The target was tRNA N6-adenosine threonylcarbamoyltransferase from Bacteroidota, or possibly one domain of it. Its binding site was a broad, largely hydrophobic surface of helices and strands, with backbone edges available for hydrogen bonding. The starting design was a 77-residue minibinder.

Target sequence: MLLSEAESSVLLSHATALMPLIDNHLNKLNLTASDLNAVSVSSGPGSYTGLRIGVSTAKGICHALNIPLISVGSLHAAAWGLKELSGAAGSDLLIPLIDARRMEAFAAIYDSTLKEVRAPHPWIFDVESMDEFGDVRLFLGGSGAAKLKEMFADRDNVLFIDNELHRASFSCKIAFDKFCNSVFESTAYFEPDYGKDFVPGKPVVKGLK

Starting binder sequence: GIYLFNFEDDFKALLAFDLEDDEIVEPSSTKNYRVLDVYREDGEVVLEVESEDGEREIRVSSVEELFEVYRRLAEES

The predicted pose of the binder on its target:
């Protein structure tokens, strides 16, 4: 059950501003950080700066409390949203999309039970891209979906979900399942998928990443 | 956003966050700190922090100290 949700209306201008917001959130519920059992963070793809801030904060808390780190993929959470908003069933497929350049998106394919059918990958779309699915109903959504509407407008089996897919409730069940099944990341080595905006440098490693 | 979940059956608390691009703004001050790395060493949590004055390490041994360090750095920004 969701205890509290804070849509940050305060723009994060510093990497260090997230922790005070977390502390305030906990205090409103009469909780402290020591009451936490796990921390969940997005694994991407997504904003380099947002992923960096989230992961460093999560690692700090997990290291300080010796509690597990959980990751939720951005496309996996979007697929959950597609399932709930579409009512996909039977042989229907869910295709979450995160925008990339031009006619490309980061995409994955899930069946109607949210089992992964095709792993996250860059996908360059053309008019023949949906031919492999025949007449199977396909539910598309996410930031990469809108640009595909005209391309597939003549296909009755390609259906678009226009609602926002980045709600906390969509990811919470994934995180819960991972917690219950002990599917955890290495706090020391975890790195998210930064996507197209990542510009790698040569790190000076003082500890394990 | 920032989210707290309770698993009703055993009262387990999960902290989750998923930060969007519009929740992040470029720093407006040269005093802004960036956390470059966080790791565990010798029973401590080590923060590698960058500012206009260069890189430094900050070491903490509890979650309370971790929150206080972040609060102090945020106030200095």
């Amino acid at each position: 059950m969701l205890l509290s949700e804070a849509e940050s209306s305060v723009l994060l201008s510093h990497a260090t501003a997230l922790m005070p917001l977390i502390d305030n959130h906990l205090n409103k519920l009469n909780l402290t950080a020591s009451d936490l059992n796990a921390v969940s963070v997005s694994s991407g793809p997504g904003s380099y700066t947002g992923l960096r801030i989230g992961v460093s904060t999560a690692k700090g808390i997990c290291h300080a409390l010796n509690i597990p780190l959980i990751s939720v993929g951005s496309l996996h959470a979007a697929a959950w949203g597609l399932k709930e908003l579409s009512g996909a069933a039977g042989s229907d497929l869910l295709i979450p999309l995160i925008d990339a350049r031009r006619m490309e998106a980061f995409a994955a394919i899930y069946d109607s039970t949210l089992k992964e059918v095709r792993a996250p990958h860059p996908w360059i779309f053309d008019v023949e891209s949906m031919d492999e699915f025949g007449d199977v109903r396909l539910f598309l959504g996410g930031s990469g979906a809108a640009k595909l509407k005209e391309m597939f407008a003549d296909r009755d089996n390609v259906l678009f979900i226009d609602n926002e897919l980045h709600r906390a409730s969509f990811s919470c069940k994934i995180a819960f399942d991972k917690f219950c099944n002990s599917v955890f990341e290495s706090t020391a080595y975890f790195e998210p998928d930064y996507g197209k905006d990542f510009v790698p440098g040569k790190p000076v490693v003082k500890g394990l990443k | 956003g920032i989210y707290l979940f309770n698993f009703e059956d055993d009262f387990k608390a999960l902290l989750a966050f998923d930060l969007e691009d519009d929740e992040i703004v470029e720093p407006s001050s040269t005093k802004n700190y960036r956390v470059l790395d966080v790791y565990r060493e010798d029973g401590e949590v080590v923060l590698e922090v960058e500012s206009e004055d260069g890189e430094r390490e900050i070491r903490v041994s509890s979650v309370e100290e971790l929150f206080e360090v972040y609060r102090r750095l945020a106030e200095e920004s």

At the outset, the binder's second strand paired with target Ala38 and Ser40, its first strand lay against target Leu26 and Ala168, and its helix covered target Thr16, Met19 and Ala64. Each mutant was made from the best design so far, the incumbent, and compared with it. All structures and binding changes described here were predicted by a computational model, and none was observed experimentally.

The first mutant combined E48D and F67Y. Binder Glu48, in the fourth strand, had rested on target Lys206, and Phe67, in the helix, on target Met19, Ile22, Asp23 and Ala33. The mutant was expected to be a weaker binder and was set aside. Asp48 hardly reached target Lys206, while Tyr67 kept only target Met19 and Asp23. A hydroxyl may have suited this mostly nonpolar patch poorly, although the shortened acid could also have contributed.

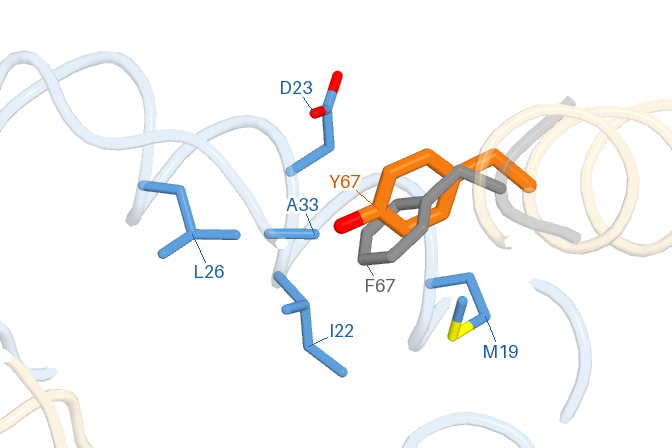
F67Y is shown with the old side chain in gray, the new one in orange, and target Met19, Ile22, Asp23 and Ala33 in blue. Dashes in these pictures mark polar contacts in a single prediction; the description keeps to bonds found in a majority of the models.

L4V came with E20D. In the binder's first strand, Leu4 had contacted target His25, Leu26 and Leu29, while loop residue Glu20 had grazed target His166. The score was essentially unchanged, and the incumbent stayed. Val4 retained the leucine's partners and made a backbone hydrogen bond with target Ala6, and Asp20 brushed target Ser47. A smaller aliphatic side chain was apparently adequate at position 4.

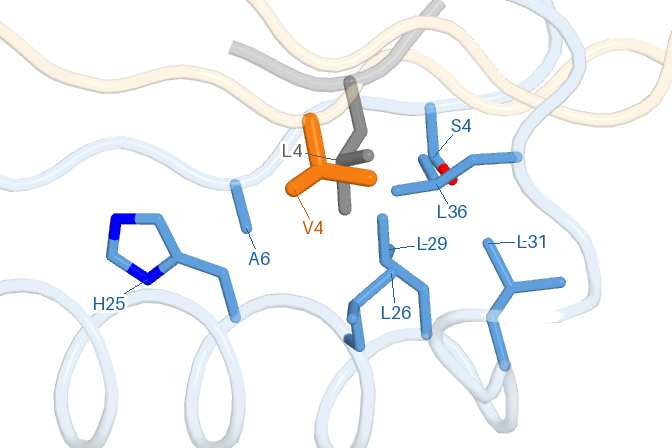
L4V is shown among target Ala6, His25, Leu26 and Leu29.

L14K and A16F both altered the binder's second strand, where Leu14 had touched target Ala38 and Ala175, and Ala16 target Ser40. This mutant was far inferior by the score. It could not be placed reliably on the target, so its contacts were unknown. Burying a charge or crowding the paired strand with a ring could each have disrupted the fit.

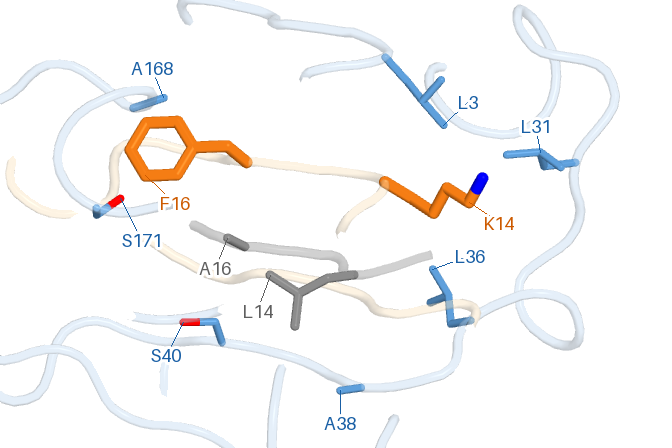
L14K and A16F are laid onto the earlier design's pose, near target Leu36, Ala38, Ser40 and Ala168.

Another mutant joined K12Y to F67Y. Binder Lys12 had leaned from a loop onto target Asn37, and Phe67 had occupied the patch around target Met19 and Ile22. The result was expected to be a much weaker binder, and no dependable bound structure emerged. Both mutants carrying Tyr67 had thus lost ground, which cast suspicion on the hydroxyl without isolating it.

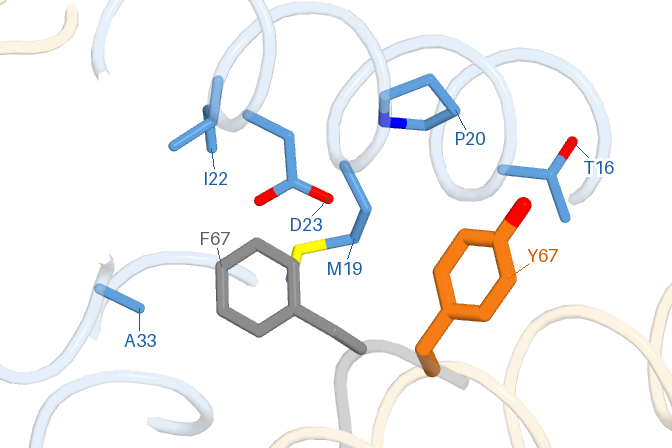
F67Y appears beside target Met19, Pro20, Ile22, Asp23 and Ala33.

E8W and L73M changed binder Glu8, a loop residue that had skimmed target Met1, and Leu73, which had met target Thr16 from the helix. The mutant was superior by the score and became the incumbent. Trp8 found no stable partner, and Met73 stayed on target Thr16. Elsewhere, binder Leu19 gained target Leu18 and binder Phe67 gained target Ile61. The packing may have settled more closely, but contacts at the substituted positions did not explain the gain.

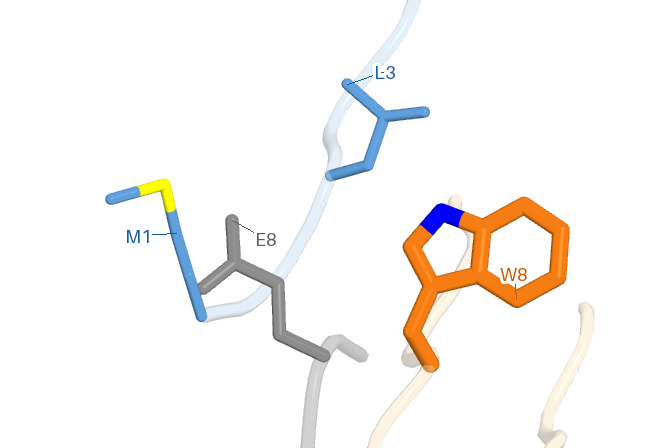
E8W is drawn with target Met1 and Leu3.

L4F was paired with R71M. Binder Leu4 had sat against target Leu26 and Leu29, while Arg71 in the helix had only approached target Pro20. A much weaker binder was expected, and the model gave no trustworthy placement. The phenyl ring was plausibly too bulky for a space that had accepted leucine and valine, though a cost from replacing the arginine could not be excluded.

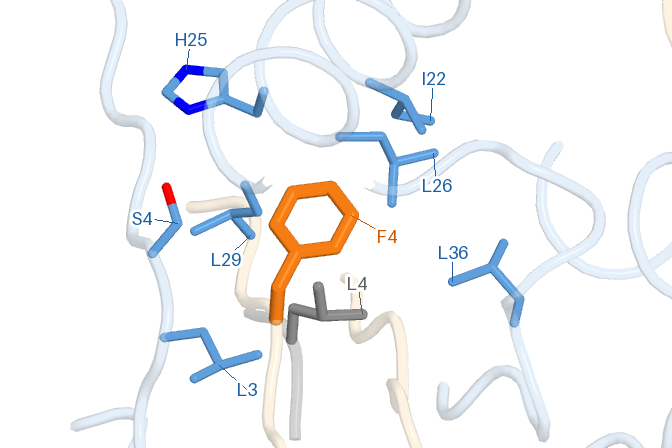
L4F is shown with target Ile22, His25, Leu26, Leu29 and Leu36.

L4G and R40Q replaced the same binder leucine, on target Leu26 and Leu29, and third-strand Arg40, which had lain against target His63 and hydrogen-bonded to its backbone. By the score, this mutant was greatly inferior. Gln40 preserved both interactions, but Gly4 merely grazed target Ala168, and binder Ile2 lost target Leu18, Leu21 and Ile22. The pattern suggested that removing the leucine side chain had loosened the first strand.

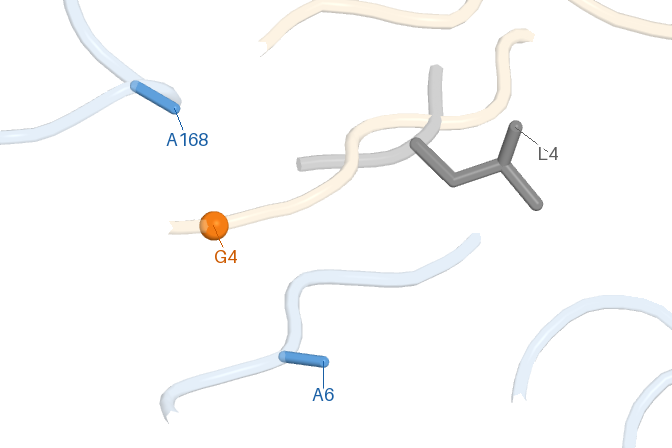
L4G is shown near target Ala6 and Ala168, with the old binder laid onto the new pose.

Next came W8G with V63I. Binder Trp8 had lacked a lasting contact, whereas Val63 in the helix had nestled among target Ala33, Ala64 and Leu65. The mutant was expected to be a stronger binder, and both substitutions were carried forward. Gly8 likewise had no steady partner, while Ile63 kept the valine's neighbors and added target Ile61. Its extra carbon may have filled spare hydrophobic space, although glycine could also have eased the loop.

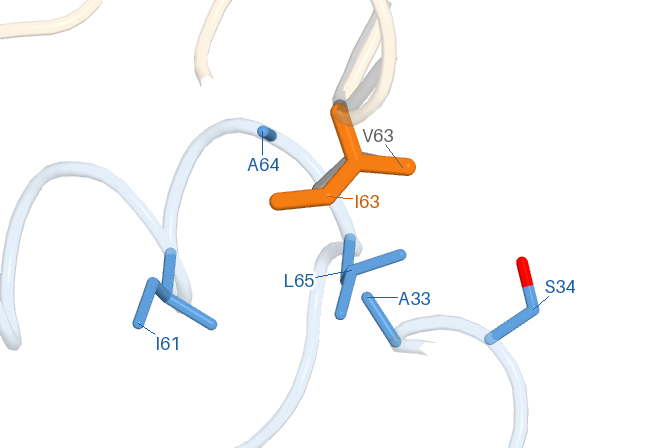
V63I appears among target Ala33, Ile61, Ala64 and Leu65.

F67M and A74V both lay in the binder's helix, where Phe67 had touched target Met19, Asp23 and Ala33, and Ala74 target Thr16. The mutant was about level by the score and was not adopted. Met67 held target Met19 and Asp23 but let go of Ala33, and Val74 reached target Ala17 as well as Thr16. Nonpolar replacements seemed tolerable here, or else a small gain offset a small loss.

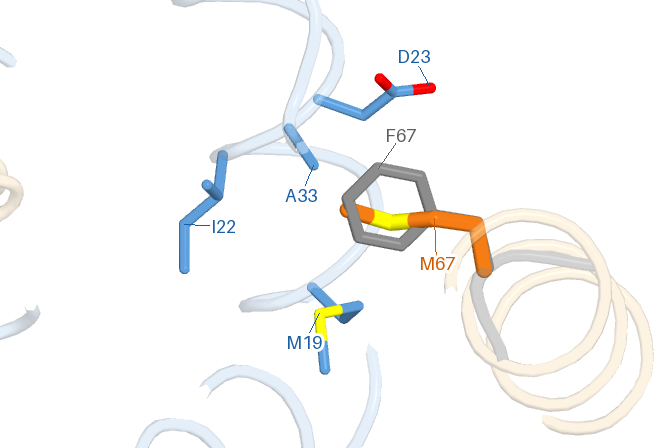
F67M is drawn beside target Met19, Ile22, Asp23 and Ala33.

F11K and E26R altered binder loops. Phe11 had contacted target Leu3 and Leu31, while Glu26 had formed a salt bridge with target Arg52 and touched target Ile53. The pair proved inferior by the score. Lys11 only brushed target Asp35 and Asn37, and Arg26 hydrogen-bonded to target Thr49 with the salt bridge gone. That bond probably could not repay the lost hydrophobic packing and charge pairing.

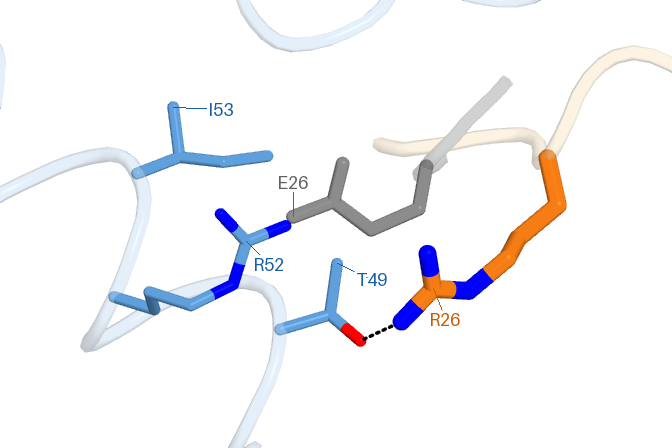
E26R is shown with target Thr49, Arg52 and Ile53.

S29G accompanied R34E. Binder Ser29, in a loop, had made no consistent target contact, and third-strand Arg34 had just reached target Arg52. Expected to be a stronger binder, this mutant took over as the incumbent. Gly29 remained free of steady contacts, but Glu34 lay against target Arg52 and formed a salt bridge, while binder Glu26 lost its own bridge to that residue. Exchanging repulsion for attraction was the likeliest explanation, though the glycine's share was not separated.

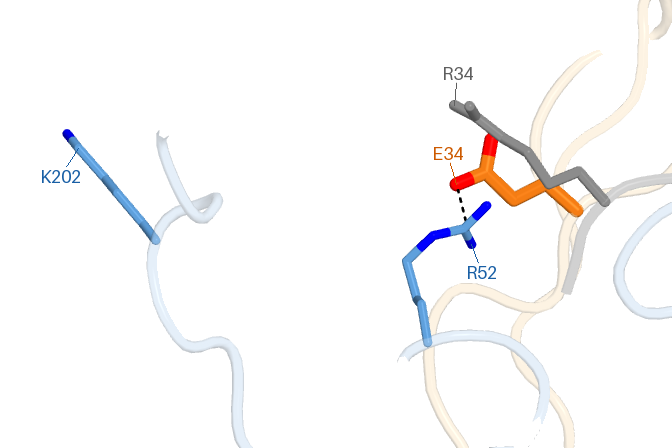
R34E appears with target Arg52 and Lys202.

F5K and D18P fell in the binder's first and second strands. Phe5 had covered target Leu2, Glu5, Ala168 and Cys172, and Asp18 had hydrogen-bonded to target His166. The score marked the mutant as inferior. Lys5 retained only target Leu2 and Cys172, Pro18 lost the hydrogen bond, and binder Phe17 slipped off target Val41. Lysine presumably covered the patch less well than a ring, and proline may have strained the strand.

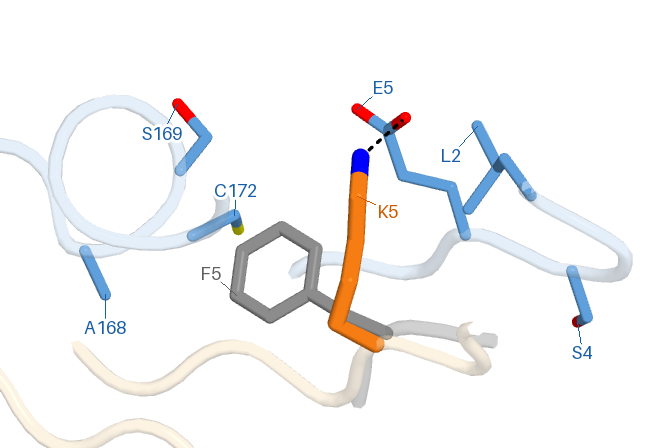
F5K is drawn among target Leu2, Glu5, Ala168 and Cys172.

L14Q was tried with I63K. Binder Leu14 had rested on target Ala38, Ser40 and Cys172, and Ile63 on target Ala33, Ile61, Ala64 and Leu65. This was expected to be a far weaker binder, with no convincing bound arrangement. Both substitutions put polar groups into mostly hydrophobic surroundings, where shedding water was probably costly, as it may have been for L14K.

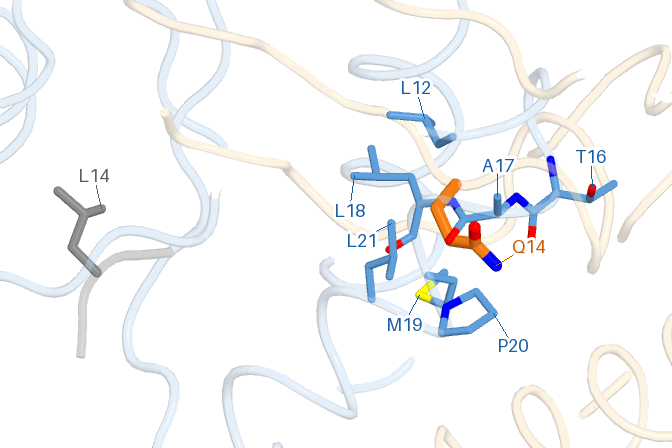
L14Q is laid onto the earlier design's pose, with target Leu12, Thr16, Leu18, Met19 and Leu21 drawn.

F5H and Y33L replaced binder Phe5, seated on target Leu2, Glu5, Ala168 and Cys172, and loop residue Tyr33, in glancing contact with target Thr16. A weaker binder than the incumbent was expected. His5 only skimmed target Met1, Leu2 and Leu3, while Leu33 remained as peripheral as the tyrosine. Together with F5K, this suggested that position 5 needed hydrophobic character, which a more polar ring did not supply.

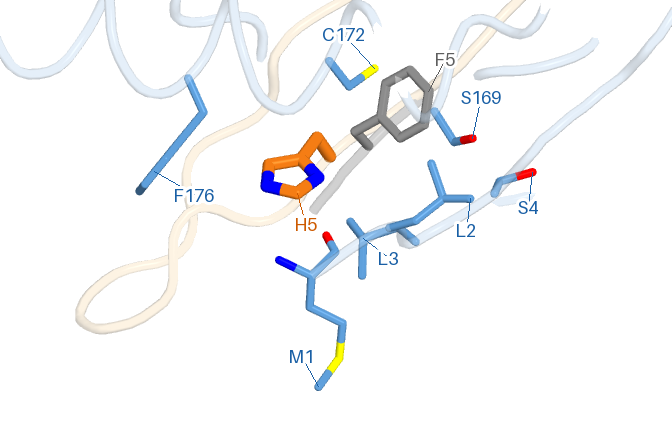
F5H is shown near target Met1, Leu2, Leu3, Cys172 and Phe176.

K12F was combined with L15Y. The backbone of binder Lys12 had hydrogen-bonded to target Asn37. Binder Leu15 had paired its backbone with target Ala38 and Ser40 and set its side chain against target Ile22, Leu36 and Val39. The mutant was inferior by a wide margin in the score. The binder shifted, bringing Phe12 to target Leu31 and Tyr15 to target Ala168. Tyrosine may have been too large and polar for the leucine's place, although both mutants with a ring at position 12 had fared badly.

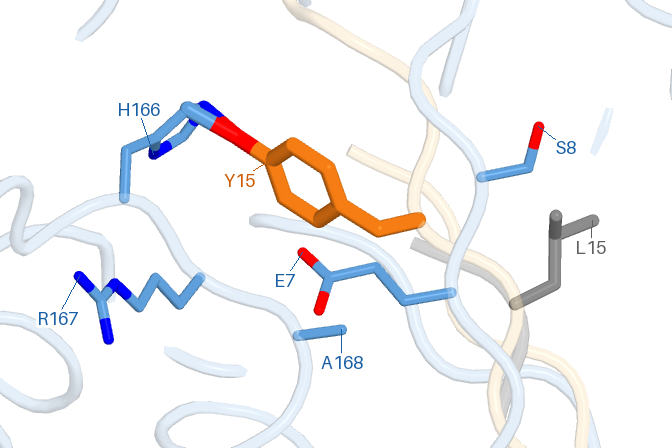
L15Y appears near target His166, Arg167 and Ala168, with the old binder laid onto the new pose.

D37F and R40S changed the binder's third strand. Asp37 had lightly touched target Val204, Val205 and Lys206, and Arg40 had held target His63 through packing and a hydrogen bond to its backbone. The mutant was expected to be a weaker binder. Phe37 settled on target Lys202, and Ser40 still touched target His63 without the hydrogen bond. Serine was probably too short to make it, and the new ring apparently did not compensate.

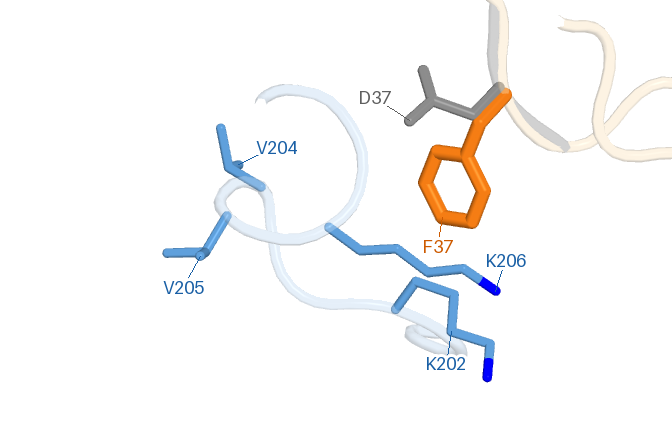
D37F is drawn with target Lys202, Val204, Val205 and Lys206.

G1D and P27K involved the binder's terminal Gly1, which had grazed target Ser8, and loop residue Pro27, which had grazed target Ser13. This mutant came out inferior by the score. Asp1 hydrogen-bonded to the backbone of target Ser8 and Lys27 lay against target Ser13, while binder Leu4 lost target His25. The contacts did not clearly explain the decline, though losing proline may have slackened the loop.

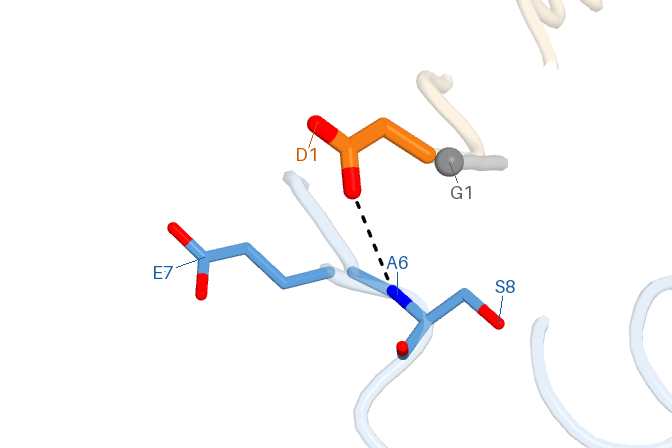
G1D is shown beside target Ala6, Glu7 and Ser8.

E23I was paired with R40H. Binder Glu23, in a loop, had shared a backbone hydrogen bond with target Leu12, and Arg40 had touched target His63 and bonded to its backbone. The model expected a weaker binder. Ile23 contacted target Leu12 and Ile53, and His40 stayed against target His63, but neither hydrogen bond survived, nor did the one from binder Asp21 to target Ser47. The added packing seemingly failed to make up for those polar interactions.

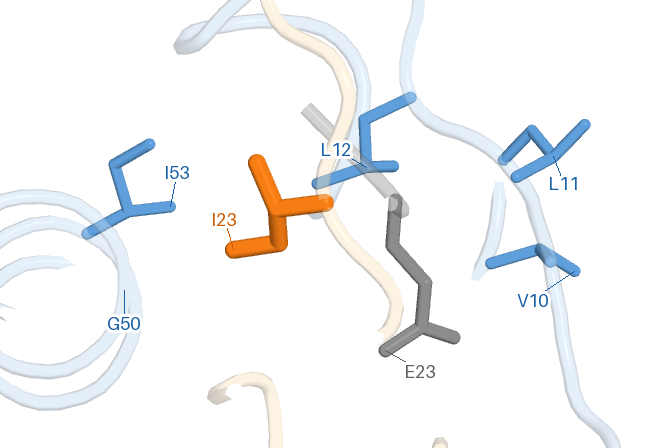
E23I appears among target Leu11, Leu12, Gly50 and Ile53.

The best design overall was the incumbent established by S29G and R34E. It differed from the start by E8G (by way of tryptophan), S29G, R34E, V63I and L73M. It was expected to be a much stronger binder than the starting design, and its interface was predicted with confidence.

Final binder sequence: GIYLFNFGDDFKALLAFDLEDDEIVEPSGTKNYEVLDVYREDGEVVLEVESEDGEREIRVSSIEELFEVYRRMAEES

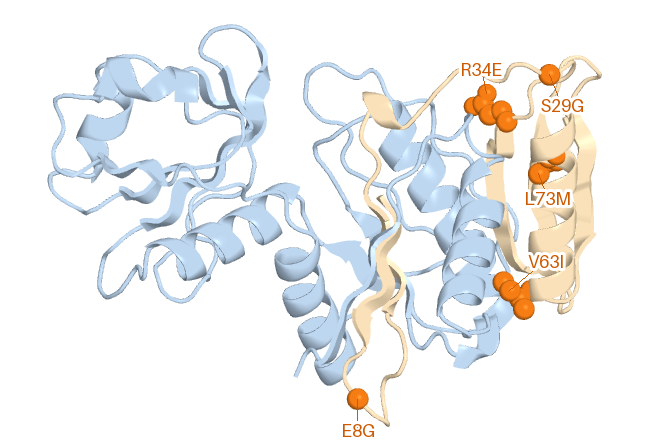
The whole final complex is shown with the target in pale blue, the binder in pale orange, and side chains that differ from the start as orange spheres.

The predictions favored a binder that paired its backbone with the target's strands and surrounded those pairings with well-fitted hydrophobic side chains. Binder Leu14, Leu15 and Phe17 formed the center, along target Ala38 to Val41. In the binder's first strand, Ile2, a medium aliphatic residue at position 4 and phenylalanine at position 5 extended the nonpolar surface. In its helix, the preferred choices were isoleucine at 63, reaching target Ile61, and phenylalanine or perhaps methionine at 67, against target Met19.

Around that core, the predictions favored an acid at binder position 34 facing target Arg52, a hydrogen-bond donor at 40 long enough to reach the backbone of target His63, and intact bonds from binder Asp18 and Glu23 to target His166 and Leu12, respectively. Glycine was accommodated at binder positions 8 and 29, which had no steady contacts. The choices to avoid in the binder were polar or charged residues at 5, 11, 14 and 63, glycine or a ring at 4, aromatic residues at 12, 15 and 16, tyrosine at 67, and positive charge near target Arg52. Because substitutions always came in pairs, each single-position preference remained an inference.